Side-chain swaps in an antibody Fv against a TfoX N-terminal domain-containing protein

The target is a TfoX N-terminal domain-containing protein from the Bacteroidota/Chlorobiota group.

Target sequence: MNALNKYNEAGESIEGAVSSNFFGKPCFKYNGKAFLSFFQEQMVFKLTNPEIHKEAMSLTGTKLFDPSGKNRPMKQWVQIPSEYSEKLIYFAEKAKEL

Starting Fv, with each chain numbered sequentially: VH: QVQLLESGAELARPGASVKLSCKASGYTFRKYRIQWVRQRPGQGLEWIGAIDPRIGETRYSQKFKGKATLTADTSSSTASMQLSSLASEDSAVYYCARKHARIDYWGQGTSVTVSS VL: DIQMTQSPSSLSASLGGKVTITCKANQDILNLLAWYQHKPGKGPRLLIYYADNLQSGISSRFSGSGSGRDYSFSISNLEPEDAATYYCLQSYLDPYTFGGGTKLEIK

This is the structural model for those sequences.
């Protein structure tokens, strides 16, 4: 399954999530707030819980989301490589739990 | 087995209201949003809206705001759609369907006929 | 609203043959595209989801492909039971929208 389909499967499986967009970029929203997005073939998660954030950042290849590429990362948004497919739904569930 | 059983055919006069029901069985009702779709005679399928039975949250196609009202009762595993101010254009077959990651099971449809 | 242009509106094909139906969206729908079979008196049946994933219990004679705005659906080795109307559906953004449908007759 390609990265986009993994993203859609993860987001669509989350109870209460709705497919949406934010300034032309795809996202999933829970209670009107974006918690999951897709960038450059990788999933991006809003992780506000510090323990979950630390857990995600411990995965090799994971980085803070920096859509501009100018070293101005969005501190709550974590970009996780698609090879961690078994963990993607777990982090999507944690992301919706603000 | 998953089943969505829709209520029986309705015959109504212009200006009346009808309430269609969709009774779910064979799965955990609250885990799936219920979609409502119509098909007018000789026409294709149109999405009306959806309800999340867990919290009662609804989404509507703009065309059906004010026409359709979606409710759900988790204690009876039943989703309902009320159609108000019926006109001849509302004569159609109405389907309910469930969605988690995908819309995978549908009811058999309820025929609504509005005649003067 | 996302418009789904489905082609053709009708077609006729022989047993054992193959048909292809297309849907074009007026914007990217990120593979959130499904294909349904609809027969009179019954609810639609899901065949393909996420553009190219076969639903459980559906024959591999049905297939889907495409991305972005352009999607295709095919039925190979046509059987009499394939006579039906077929629809694509996008679920990327509200309102969900269907293609106009394709009525398939088996001759």

All structures and binding effects described here come from computation, not from measurement.

Trial 1. Light N31L is predicted to be strongly unfavorable for binding. In the starting design, this CDR-L1 asparagine rests against target L4 and hydrogen bonds to target N5, both on a helix. Leucine keeps the L4 contact but has no polar group to offer N5, and light D52 loses its own bond to N5 as well. The likely problem is a purely greasy side chain at a partly polar site. The starting design remains the parent sequence.

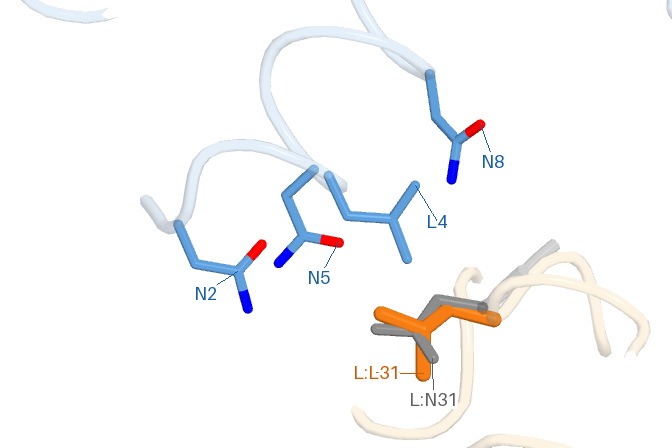
Light N31L beside target N2, L4, N5 and N8, with the old side chain in gray, the new one in orange and target residues in blue. These views use one predicted model apiece and draw its polar contacts as dashes; a bond that most other predictions lack is treated as absent in the text.

Trial 2. For heavy R33S, the predicted consequence for complex formation is no real difference. The CDR-H1 arginine hydrogen bonds to the backbone of target A17, whereas serine makes no lasting contact. The bond from light D52 to target N5 also goes, so neither bond seems essential here. The swap is not kept.

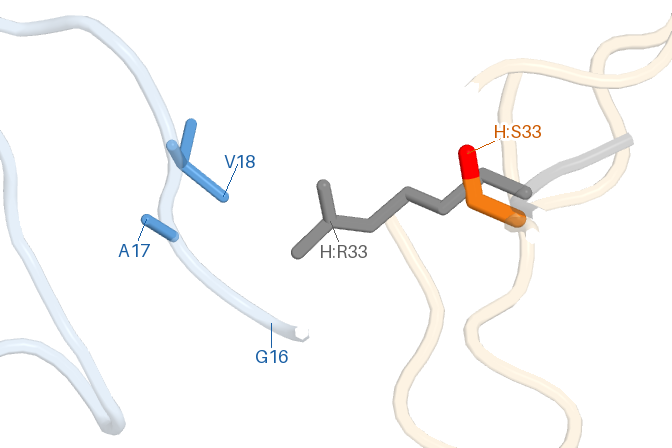
Heavy R33S with target G16, A17 and V18.

Trial 3. When heavy A101F/light L93A is introduced, the modelled complex is much weaker. In the parent sequence, heavy A101 in CDR-H3 sits against target E12, and light L93 in CDR-L3 against target S20. The variant cannot be placed reliably on the target, so there are no new contacts to read. A rigid ring may fit poorly by E12, or the leucine may be missed, but the effects cannot be separated. Both swaps are dropped.

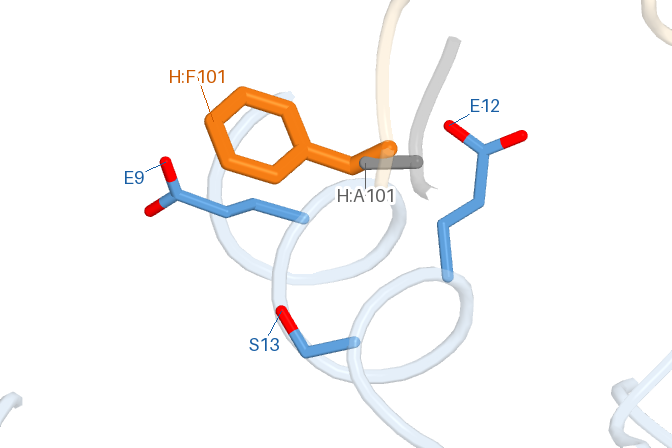
Heavy A101F with target E9, E12 and S13.

Trial 4. The heavy A101R variant is predicted to bind more strongly than the parent sequence. Where alanine reaches only target E12, arginine lies along E9, E12 and S13 and forms a salt bridge with E9. A long, positive side chain suits this acidic helix face, which probably outweighs the hydrogen bonds lost from heavy H100 to the target S13 backbone and from light N31 to target N5. The swap is carried forward.

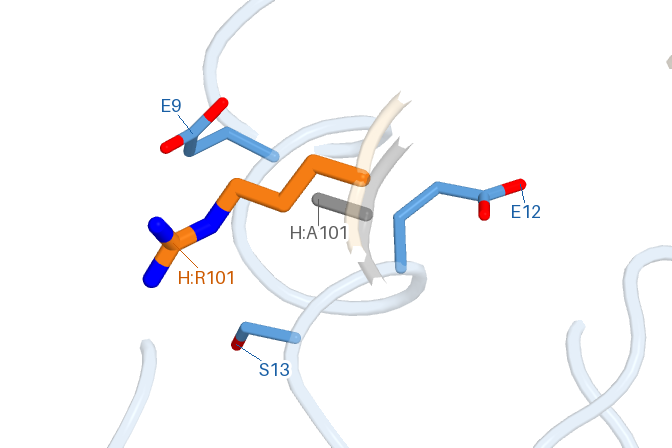
Heavy A101R with target E9, E12 and S13.

Trial 5. Light Y92T is computed to be highly unfavorable for binding. This CDR-L3 tyrosine leans on target P26 while its backbone hydrogen bonds to target S19. With threonine, no dependable binding arrangement emerges. A short, beta-branched side chain may fail to fill the space or may distort the loop, though there are no contacts to confirm either idea. Tyrosine stays.

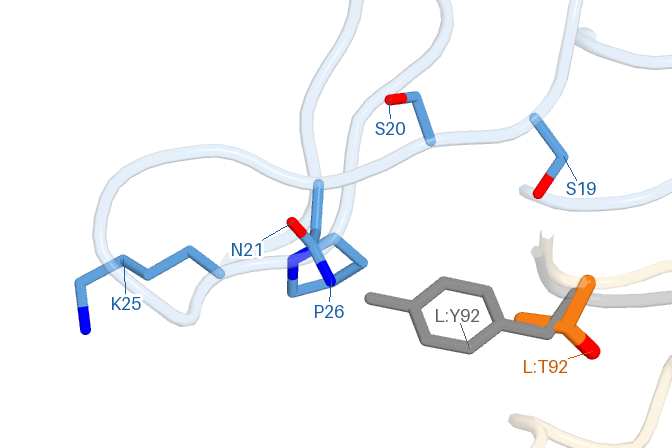
Light Y92T with target S19, S20, N21, K25 and P26.

Trial 6. Heavy D52F brings a predicted gain in complex formation. The CDR-H2 aspartate only grazes target G16, while phenylalanine covers both E15 and G16 in that loop, and heavy K31 now meets E15 too. In exchange, heavy R33 loses its bond to target A17, heavy H100 its packing on target S13, and heavy R101 its packing on target E9. The benefit plausibly comes from reaching the loop with a larger side chain and removing a negative charge near E15. Heavy F52 joins the parent sequence.

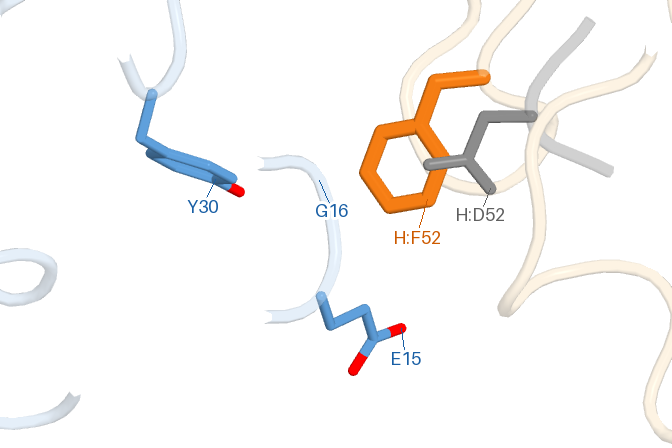
Heavy D52F with target E15, G16 and Y30.

Trial 7. When heavy R54G is introduced, the complex is expected to be about as tight as before. This CDR-H2 arginine forms a salt bridge with target E15 and a hydrogen bond with target Y30, but it also sits near the positive charge of target K96. Glycine gives up all of this, so lost attraction and relieved repulsion may roughly cancel. The parent sequence is unchanged.

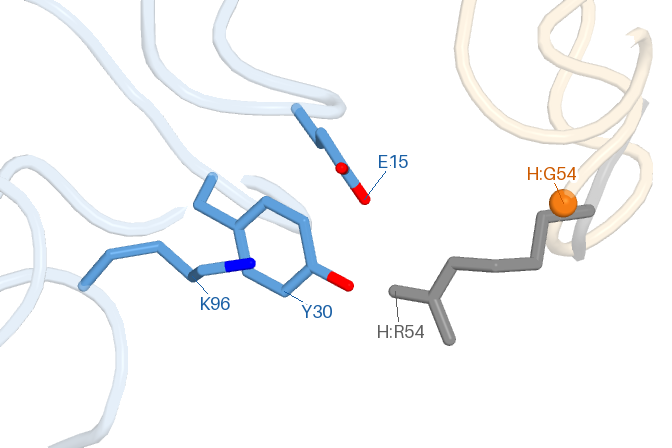
Heavy R54G with target E15, Y30 and K96.

Trial 8. Predicted binding of the heavy R59M variant is on par with that of the parent sequence. Arginine and methionine both lie against target V18 from this CDR-H2 position, which suggests that the positive charge adds little. The swap is not adopted.

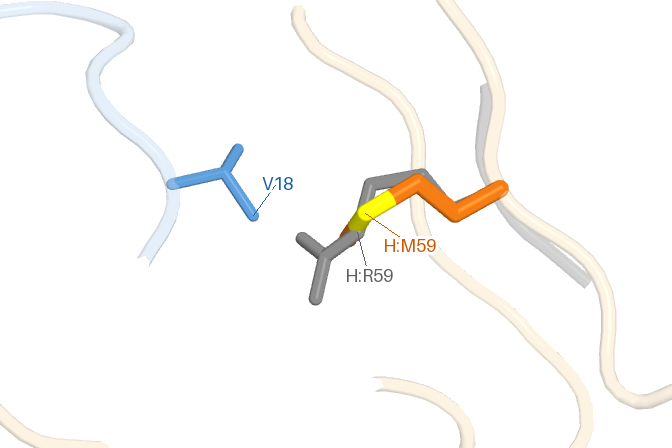
Heavy R59M with target V18.

Trial 9. Heavy R59P/light S91Q is predicted to be neutral for binding. Proline gives up the arginine's contact with target V18, and heavy F52 slips off target E15. In CDR-L3, glutamine only brushes target S19, just as serine does. Unless the swaps offset each other, the V18 contact appears to matter little. Neither is kept.

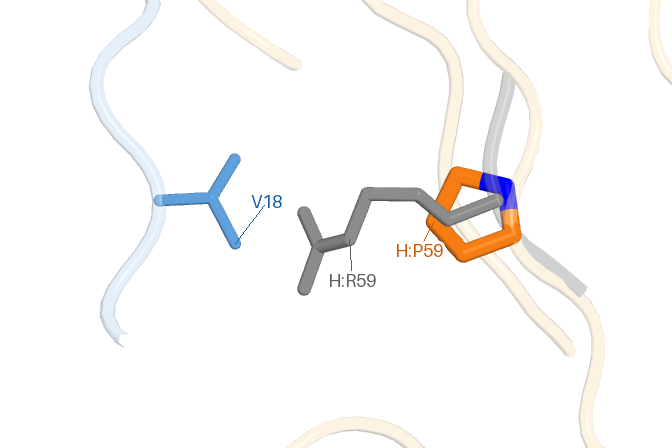
Heavy R59P with target V18.

Trial 10. For heavy K31N/light L32I, the computed consequence is a large loss in binding. Heavy position 31 in CDR-H1 still touches target E15, and light position 32 in CDR-L1 still touches target N8. Heavy F52 loses its E15 contact, but that also happens in trial 9 without penalty, so the contacts do not explain the result. Removing a positive charge near E15 and adding a beta branch beside N8 are both possible causes. The pair is discarded.

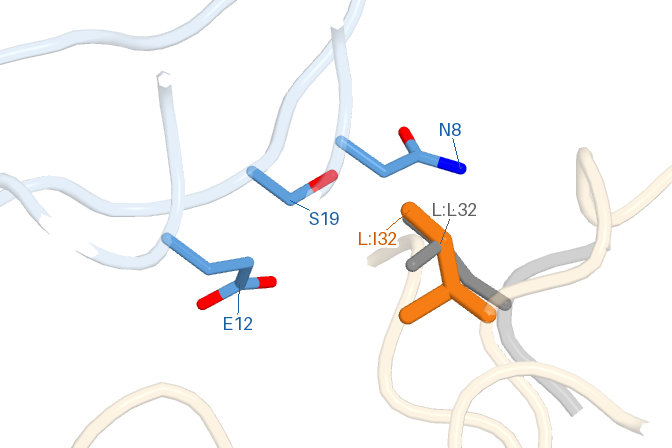
Light L32I with target N8, E12 and S19.

Trial 11. With heavy R54G/light L30F, the modelled complex is tighter. Glycine again gives up the bonds to target E15 and Y30 and removes the charge near target K96. In CDR-L1, phenylalanine keeps the leucine's packing against target L4 and P26 and its backbone hydrogen bond to target N8. Elsewhere, hydrogen bonds form from heavy R33 to the target A17 backbone, from heavy R101 to target S13, and from light N31 to target N5. Since heavy R54G alone is neutral on the same parent sequence, the gain points to light L30F, by itself or together with the glycine. The larger ring may fill the nonpolar patch better. Both swaps are carried forward.

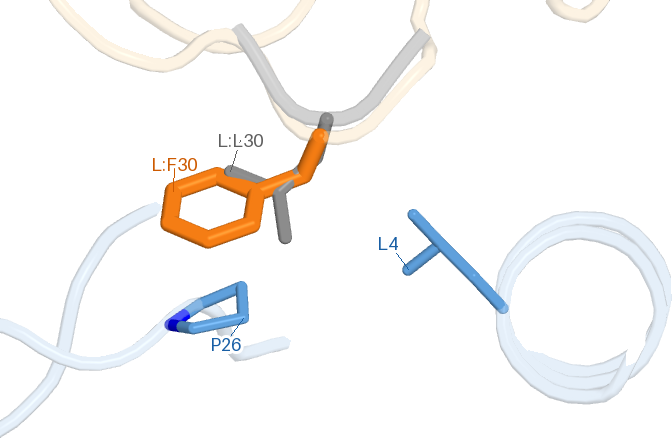
Light L30F with target L4 and P26.

Trial 12. The light N31Q/Y92Q variant is expected to bind about as well as the parent sequence. Light Q31 stays against target L4 and hydrogen bonds to target N2 instead of N5. Light Q92 leaves target P26, keeps the backbone bond to target S19, and adds hydrogen bonds to S19, N21 and the S20 backbone. Light F30 picks up target K25, light Y50 trades target E12 for packing on M1 and N5, and heavy K31 leaves target E15. The extra hydrogen bonds bring no net benefit, perhaps because they only replace bonds to water. Neither swap is kept.

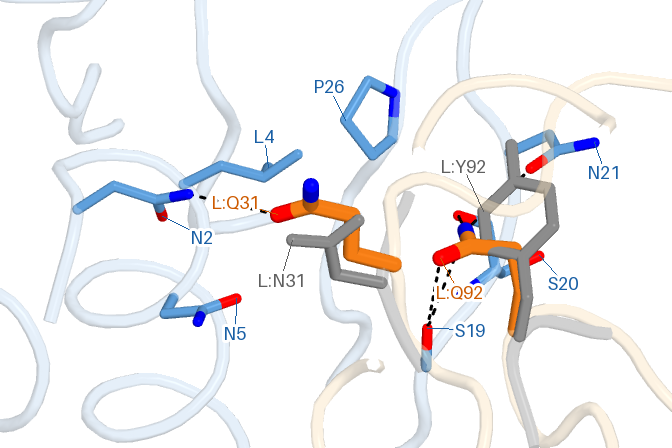
Light N31Q/Y92Q with target N2, L4, N5, S19, S20, N21 and P26.

Trial 13. Heavy F52R is computed to be neutral for binding. Arginine keeps the contact with target G16 but not the ring's packing on target E15, and it forms no salt bridge there. An aromatic ring therefore seems optional, and a large side chain without negative charge may be enough. Phenylalanine stays.

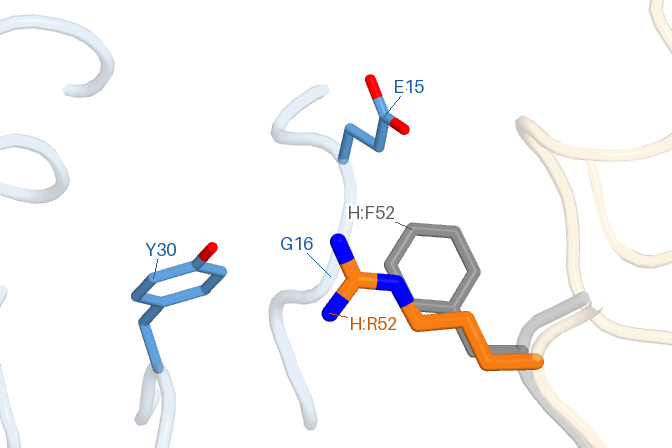
Heavy F52R with target E15, G16 and Y30.

Trial 14. Heavy R59G/light N31S brings a large predicted loss in complex formation. Glycine abandons target V18, while serine loses the bond to target N5 and only skims L4 and N8. Light Y50 and light D52 also lose their bonds to N5, and heavy R101 its bond to target S13. Earlier tolerance at heavy 59 makes the light swap the likelier cause, although glycine could also loosen CDR-H2 and neither swap is tested alone. Both are dropped.

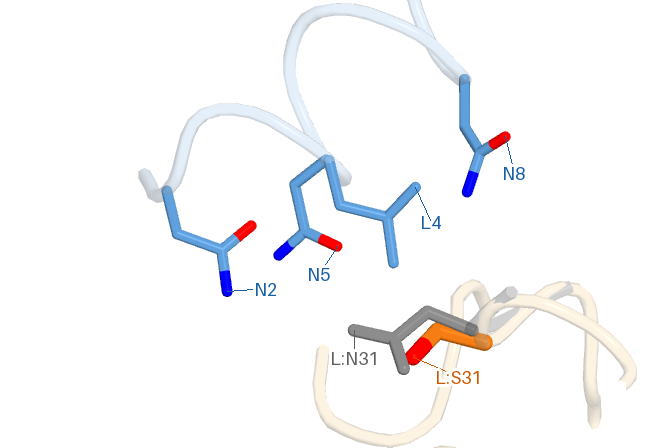
Light N31S with target N2, L4, N5 and N8.

Trial 15. When heavy R101G/light F30L is introduced, the predicted complex is weaker. Glycine hardly reaches target E12, and the arginine's helix packing, salt bridge to target E9 and bond to target S13 are gone. Leucine makes the same contacts as phenylalanine with target L4, P26 and N8. Heavy I55 now touches target N31 and light Y92 bonds to target N21, but heavy R33, heavy F52 and light N31 lose their respective links to target A17, E15 and N5. Each swap removes a residue tied to an earlier gain, so either or both may be responsible. The parent sequence stands.

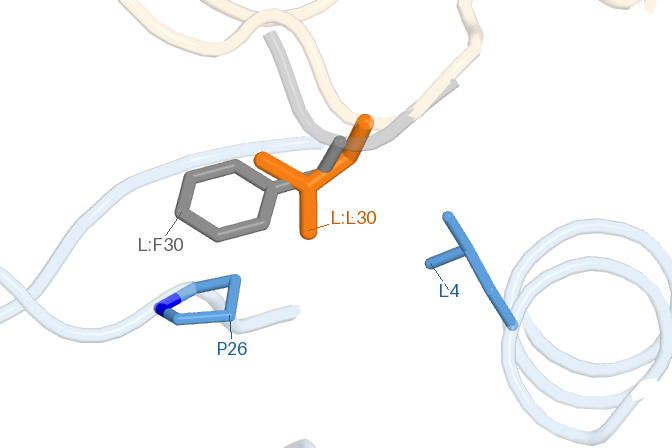
Light F30L with target L4 and P26.

Trial 16. Modelled binding of the light Y92F variant is level with that of the parent sequence. Phenylalanine preserves the backbone bond to target S19 and the contact with target P26, and also lies against S20 and N21. The tyrosine hydroxyl thus looks dispensable. The swap is not carried forward.

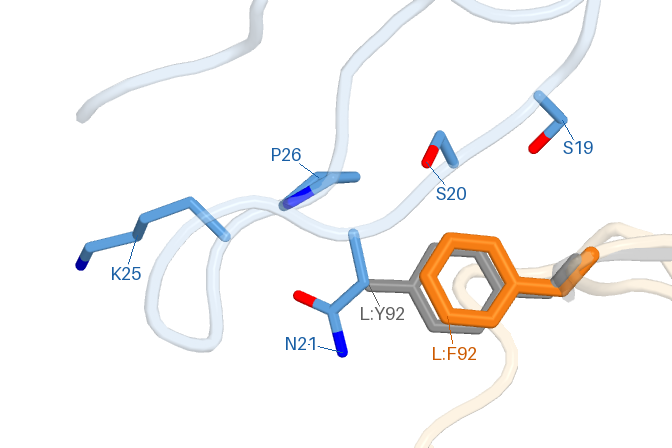
Light Y92F with target S19, S20, N21, K25 and P26.

Trial 17. Light N31D/Y50F is predicted to be strongly unfavorable for binding. In the parent sequence, light N31 touches target L4 and bonds to N5, while light Y50 in CDR-L2 bonds to N5 through its backbone and lies across target N8, E9 and E12. The variant has no reliable placement on the target. A new negative charge near light D52 and an acidic target helix could be costly, as could the missing hydroxyl, but the trial cannot distinguish them. Neither swap is kept.

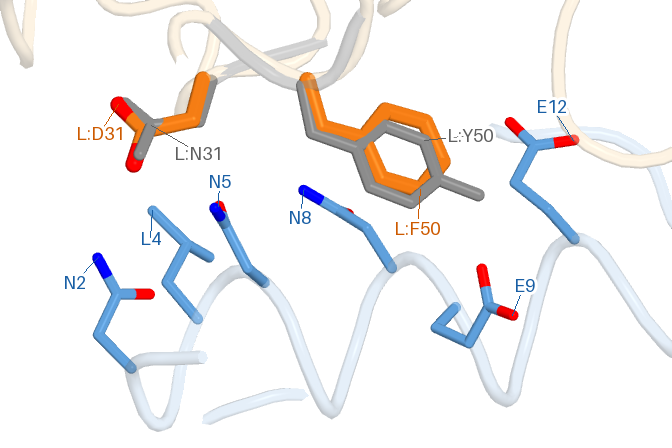
Light N31D/Y50F laid onto the pose of the parent sequence, with target N2, L4, N5, N8, E9 and E12.

The best design overall carries heavy D52F/R54G/A101R and light L30F. Its interface is modelled with confidence, and it is predicted to bind far better than the starting Fv.

Final sequence: VH: QVQLLESGAELARPGASVKLSCKASGYTFRKYRIQWVRQRPGQGLEWIGAIFPGIGETRYSQKFKGKATLTADTSSSTASMQLSSLASEDSAVYYCARKHRRIDYWGQGTSVTVSS VL: DIQMTQSPSSLSASLGGKVTITCKANQDIFNLLAWYQHKPGKGPRLLIYYADNLQSGISSRFSGSGSGRDYSFSISNLEPEDAATYYCLQSYLDPYTFGGGTKLEIK

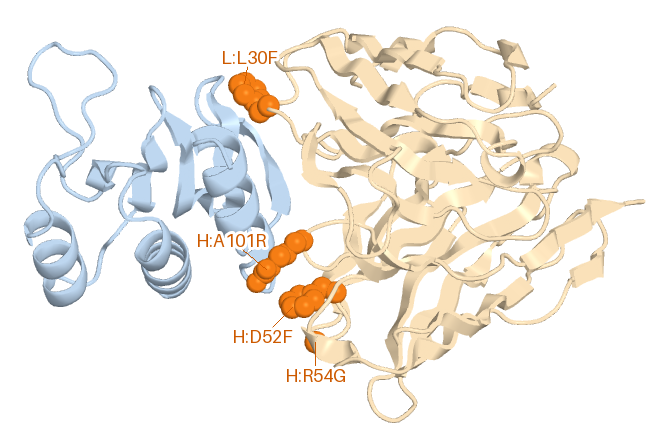
The whole final complex, with the target in pale blue, the binder in pale orange and the side chains that differ from the start as orange spheres.

Against this target, the predictions favor long, positive side chains facing the acidic helix, with heavy R101 pairing with target E9 and heavy K99 with target E12, although K99 is never varied. They also favor a large nonpolar residue such as phenylalanine at light 30, over target L4 and P26. At heavy 52, beside target E15 and G16, the preference is for a large, non-acidic side chain, with phenylalanine and arginine doing about equally well.

Light 31 appears to want a neutral amide near target L4 and N5. Asparagine serves and glutamine is tolerated in a pair of swaps, while leucine alone, and serine or aspartate in pairs, go with large predicted losses. Light 92 keeps its backbone bond to target S19 with tyrosine, phenylalanine or, in that same tolerated pair, glutamine, but threonine is best avoided. Heavy K31, light L32, light Y50 and light L93 are safest left alone, though each is changed only in a pair that fares badly. The arginines at heavy 33, 54 and 59 can each be replaced at little predicted cost, so these positions offer the most room for change.